Replacements in a minibinder against a bacterial class I SAM-dependent methyltransferase

Target sequence: MKIVRNFYYWLHKKTSLPGEEREYSSGFWQYKVRDIALELSEGLSFPKLLEVGCGEGLFLNRAKKELKNYELIGLDIWEDILLKAKTRLHDKGVNLIQANACFLPFKDDSFDVVVCINVFFNLPSEEIFYQSLSEILRVCKKEKFIIFDIRNKLNPLLYIKYKLAKYYDETVKNLPLRTYSPQKVISYLEERGHKIIEKRYIGFPDNKFSPIIILKVKK

Starting binder, 69 residues: MRRIKISNKPPRTEEEAPDYLVVKFIPPDSGAEEIEESLRRLLELMGVDEDDAEYYKDEKGNIIIYVKK

All structures and effects here come from computation, and none was measured experimentally.

1. The first mutant combines F25D, R41D and E44F. Binder Phe25 rests on target Asn95, helix residue Arg41 forms a salt bridge with target Glu71, and Glu44 grazes target Lys107. Introducing these replacements lowers predicted affinity. The binder shifts, Asp25 hydrogen-bonds to target His90, and Asp41 faces Glu71. That repulsion may contribute, but the effects can't be separated.

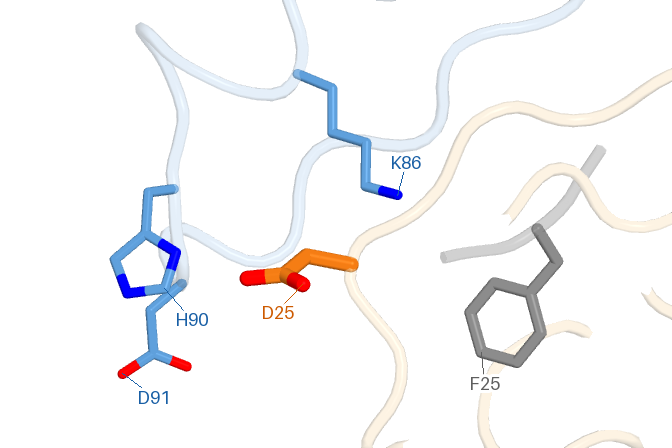
F25D near target Lys86, His90 and Asp91, with the old binder overlaid on the new pose (old side chain gray, new orange, target blue). These views use one predicted model apiece and draw its polar contacts as dashes; only those that persist from model to model count as bonds in the text.

2. Next are K24R, R41L and L42E. Binder Lys24 pairs with target Glu79 and Gln98, Arg41 with Glu71, and Leu42 touches target Ile97. The predicted change in binding is a decrease. Both salt bridges go, and Glu42 sits against Ile97, probably a poor home for a charge.

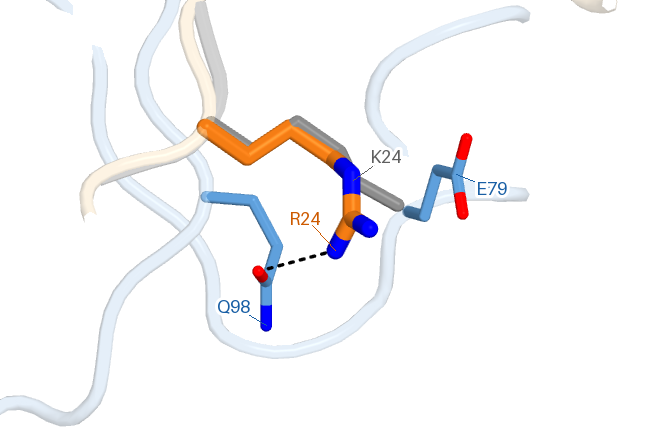
K24R with target Glu79 and Gln98.

3. This mutant carries P28T and L42V. Binder loop residue Pro28 brushes target Lys86 and Asp91, while Leu42 meets Ile97. The pair strengthens predicted binding and becomes the running best. Thr28 contacts target Leu89 and Leu96 and hydrogen-bonds to the backbones of Asp91 and Val94, while Val42 reaches both Asn95 and Ile97. Removing proline frees a backbone NH, which may help, though either replacement could be responsible.

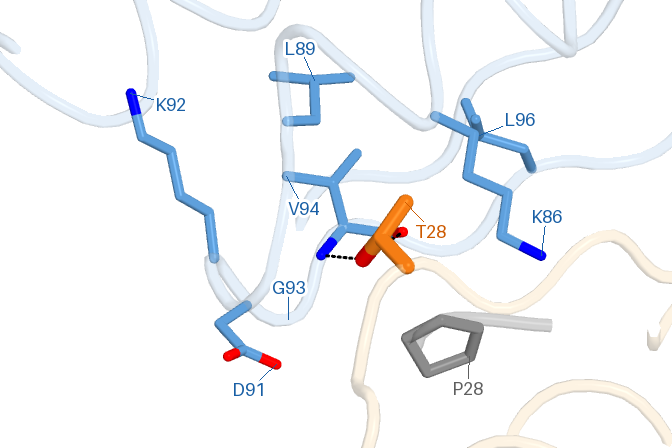
P28T among target Lys86, Leu89, Asp91, Val94 and Leu96.

4. Now take I26F and D29E. Binder strand residue Ile26 lies against target Leu82, Lys86 and Leu96, and Asp29 bonds to target Gly93's backbone. Judged against the running best, predicted binding is about the same. Phe26 reaches target Leu83, but binder Lys60 and Asn62 lose their bonds to target Glu79, perhaps cancelling any gain. Glu29 keeps the Gly93 bond.

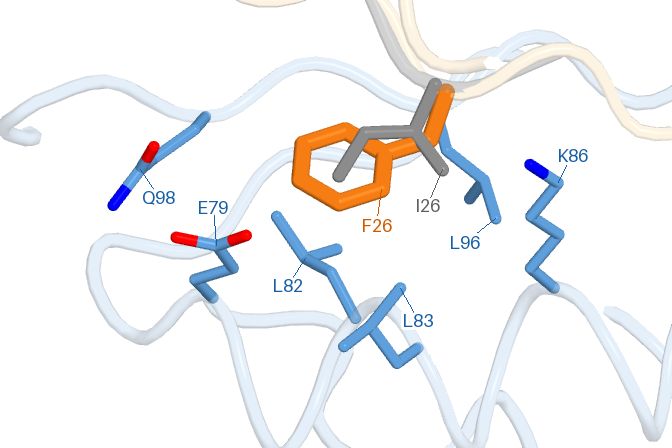
I26F with target Glu79, Leu82, Leu83, Lys86, Leu96 and Gln98.

5. R41A and N62H replace the binder's salt bridge partner for target Glu71 and a hydrogen-bond partner for target Glu79. Introducing them leaves predicted affinity essentially unchanged. His62 keeps the bond and adds contact with target Leu83, while Ala41 hardly reaches the target. The Glu71 bridge looks dispensable, unless histidine compensates.

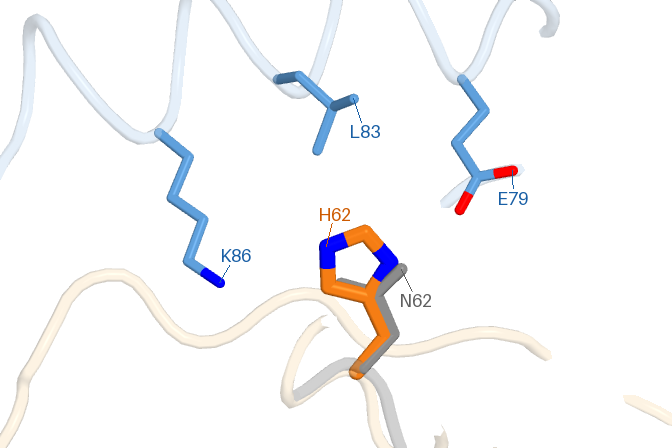
N62H with target Glu79, Leu83 and Lys86.

6. Here we have K24G, P27E and M46L. Binder Lys24 engages target Glu79 and Gln98, Pro27 skims Lys86, and Met46 lightly touches target Pro105, Phe106 and Lys107. The computed change in binding is a large decrease. Gly24 retains only the backbone bond to Gln98, Glu27 adds little, and Leu46 meets Pro105 and Phe106. Glycine plausibly both removes contacts and loosens the binder's strand.

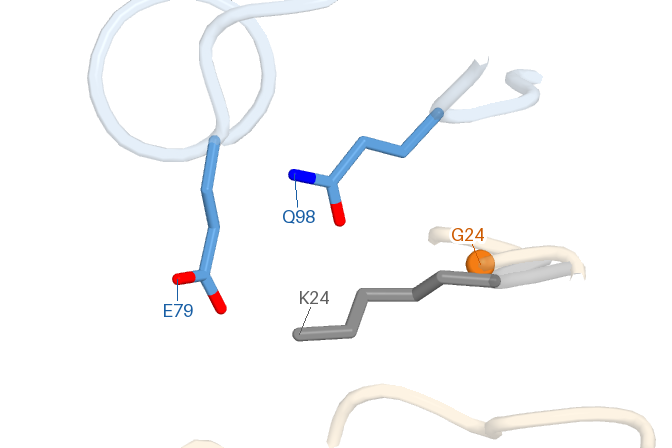
K24G with target Glu79 and Gln98.

7. T28V comes with D29E. Binder Thr28 touches target Leu89 and Leu96 and bonds to Asp91 and Val94, while Asp29 bonds to Gly93. These leave modelled binding about as it is. Val28 loses the Val94 bond but keeps the Asp91 backbone pairing and Leu96 contact, so the threonine hydroxyl seems optional.

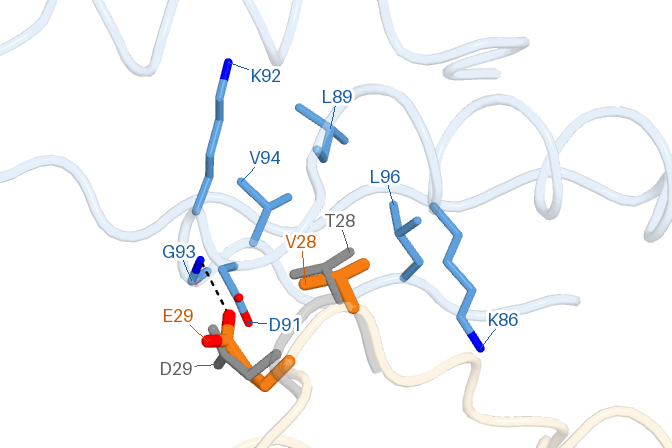
T28V and D29E near target Lys86, Asp91, Gly93, Val94 and Leu96.

8. This one combines K24R, I26F and E33D. Binder Lys24 bridges to target Glu79, Ile26 contacts Leu82, Lys86 and Leu96, and Glu33 has no stable partner. Against the running best, the mutant makes no appreciable difference to predicted binding. Arg24 keeps the bridge and Asp33 stays uninvolved. Phe26 again gains Leu83 while binder Lys60 and Asn62 release Glu79, suggesting the same trade.

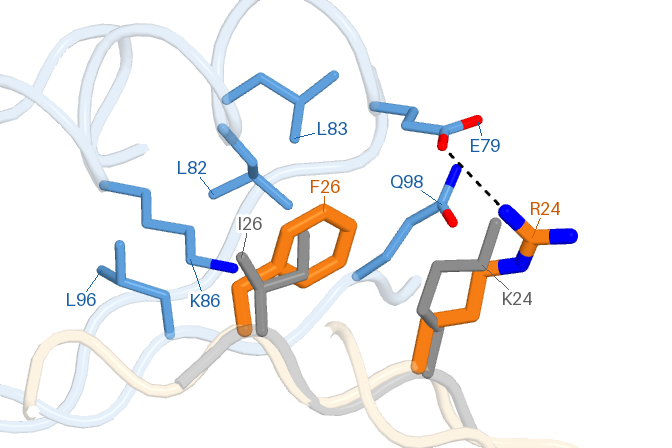
I26F and K24R with target Glu79, Leu82, Leu83, Leu96 and Gln98.

9. Next come K24Q and G47E. Binder Lys24 contacts target Glu79 and Gln98, and loop residue Gly47 just reaches target Lys107. Introducing the pair reduces expected affinity. Gln24 hydrogen-bonds to both partners, and Glu47 leans on Lys107. Losing a positive charge near Glu79 may matter, as may losing the glycine's flexibility.

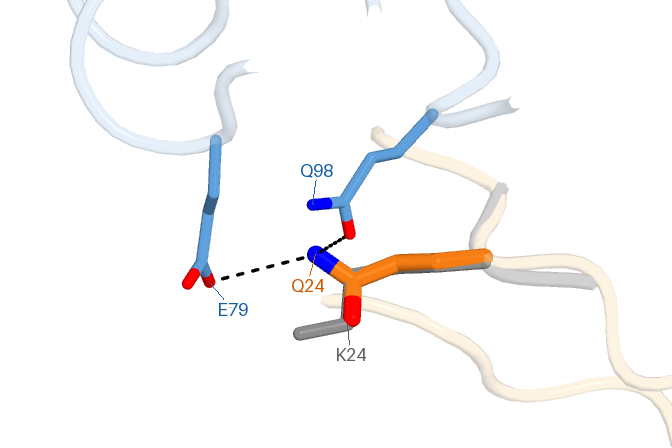
K24Q with target Glu79 and Gln98.

10. K24R, D29E and Y55L go in together. Binder Lys24 pairs with target Glu79 and Gln98, Asp29 bonds to Gly93, and Tyr55 has no lasting target contact. The predicted change is an increase in binding, making this the running best. Arg24 trades the salt bridge for a hydrogen bond to Gln98, and Glu29 touches target Asp91. Binder Leu21 gains target Phe103 and Pro105, and Val23 gains Ala99. This added hydrophobic contact may explain the result. K24R and D29E featured in earlier mutants without gains, so Leu55 may act indirectly, but nothing isolates it.

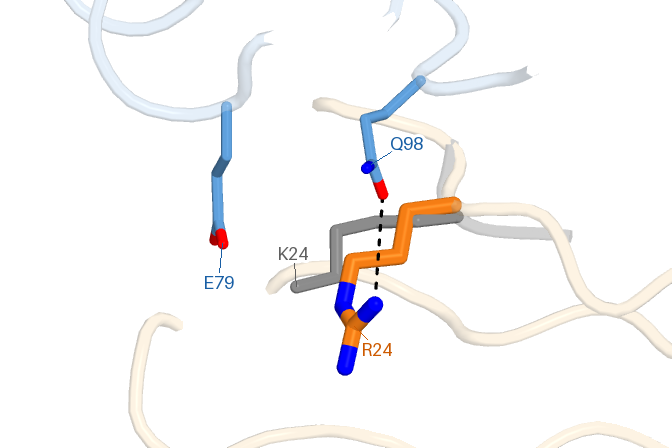
K24R beside target Glu79 and Gln98.

11. Now consider A17F, R24K and S30P. Binder Ala17 has no regular target contact, Arg24 bonds to target Gln98, and Ser30 to target Asp91. Together they weaken predicted binding. Phe17 finds no partner and Lys24 regains the Glu79 bridge, but Pro30 loses the Asp91 hydrogen bonds. Proline lacks both a backbone NH and a hydroxyl, a plausible cost here.

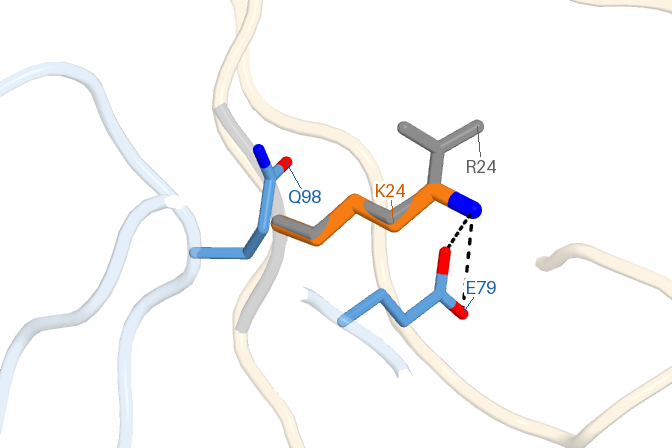
R24K with target Glu79 and Gln98.

12. This mutant has T28M, R41L and L45I. Binder Thr28 contacts target Asp91, Val94 and Leu96, Arg41 bridges to Glu71, and Leu45 nestles among target Lys48, Ile73, Phe106 and Phe111. Compared with the running best, computed binding hardly changes. Met28 swaps hydrogen bonds for contact with target Lys86 and Leu89, Leu41 largely lets go, and Ile45 loses only Ile73. These sites apparently tolerate such nonpolar replacements.

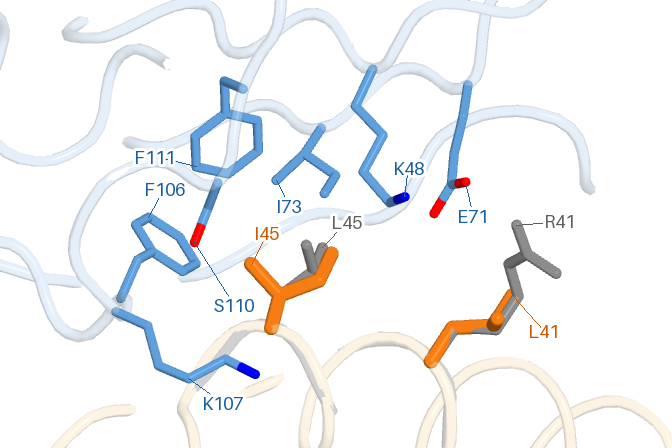
L45I and R41L near target Lys48, Glu71, Ile73, Phe106 and Phe111.

13. L21M and R41E alter the binder leucine on target Phe103 and Pro105 and the arginine paired with Glu71. Introducing them decreases predicted affinity. Met21 makes no consistent contact, and Glu41 bonds to target Asn95 but sits near Glu71. Both mutants with an acid at 41 rank lower, which fits repulsion, though the lost leucine contacts could also be responsible.

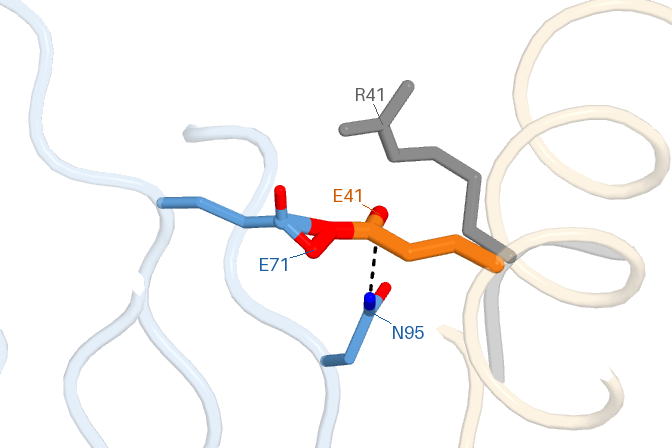
R41E with target Glu71 and Asn95.

14. R24K and V42L restore two starting residues. Binder Arg24 bonds to target Gln98, and Val42 touches target Asn95 and Ile97. The modelled effect on binding is a decrease. Lys24 recovers the Glu79 bridge, but Leu42 loses Asn95, and binder Leu21, Val23 and Phe25 lose target Phe103, Ala99 and Ile97, respectively. Close seating of the strand may matter more than that bridge.

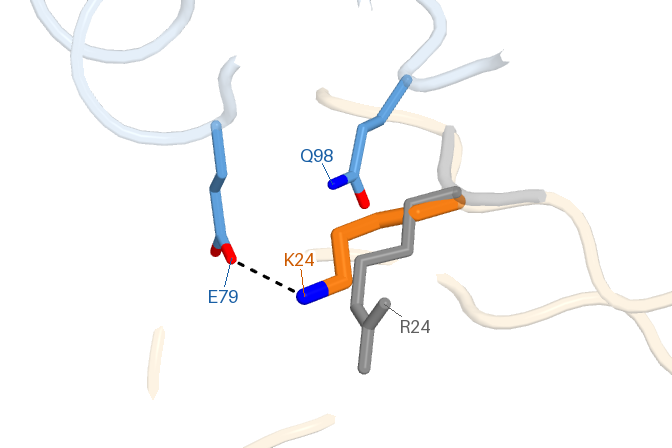
R24K beside target Glu79 and Gln98.

15. Next are T28D and E44Q. Binder Thr28 engages target Asp91, Val94 and Leu96, and Glu44 has a backbone hydrogen bond with target Lys107. The pair leaves predicted binding roughly as is. Gln44 keeps its bond, but Asp28 only skims the target, and binder Glu29 and Ser30 lose hydrogen bonds. The contacts don't explain why this costs so little.

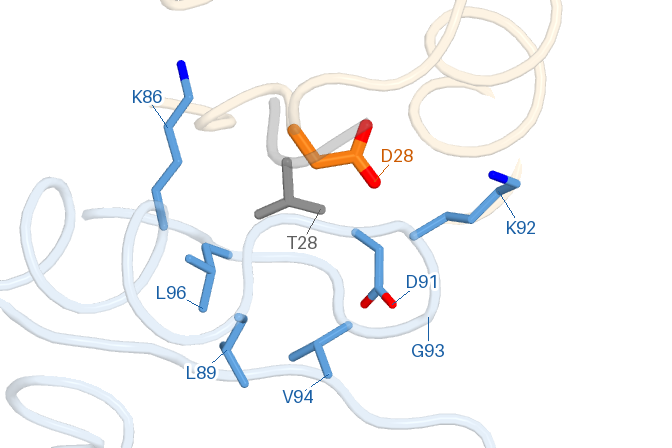
T28D near target Lys86, Asp91, Lys92 and Gly93.

16. This mutant pairs V23Q with V67E. Binder Val23 rests on target Ala99 and Pro105, and Val67, on another strand, grazes Pro105. Judged against the running best, predicted binding is greatly diminished. Gln23 keeps only Pro105, Glu67 has no steady partner, and binder Leu21 loses Phe103 and Pro105. Polar side chains probably suit this hydrophobic patch poorly, and may also disturb the binder's fold.

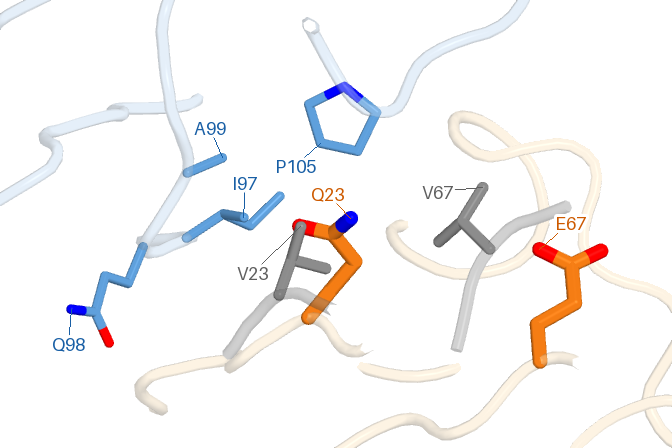
V23Q and V67E near target Ile97, Gln98, Ala99 and Pro105.

The best design overall is mutant 10, carrying K24R, P28T, D29E, L42V and Y55L relative to the start: MRRIKISNKPPRTEEEAPDYLVVRFIPTESGAEEIEESLRRVLELMGVDEDDAELYKDEKGNIIIYVKK

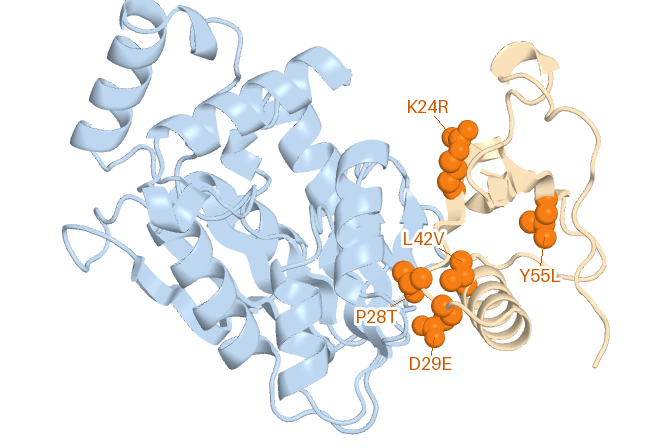
The final complex, target pale blue and binder pale orange, with side chains that differ from the start as orange spheres.

The predictions favor a binder strand that pairs through the backbones of positions 24 and 26 with target Gln98 and Leu96. Around it they favor hydrophobic side chains: Leu21 and Val23 over target Ala99, Phe103 and Pro105, Phe25 and Val42 by Asn95 and Ile97, Ile or Phe at 26 by Leu82, and Leu or Ile at 45 by Phe106 and Phe111.

At binder position 24 they favor a long basic residue, arginine in the final context. Ser30 supplies hydrogen bonds to target Asp91, while position 28 accepts Thr, Val, Met or Asp, and 41 accepts neutral residues as well as arginine.

The predictions argue against acids at binder positions 25, 41 and 42, glycine or glutamine at 24, proline at 30, and polar residues at 23 and 67. Each was tried alongside other replacements, so these individual preferences remain inferences.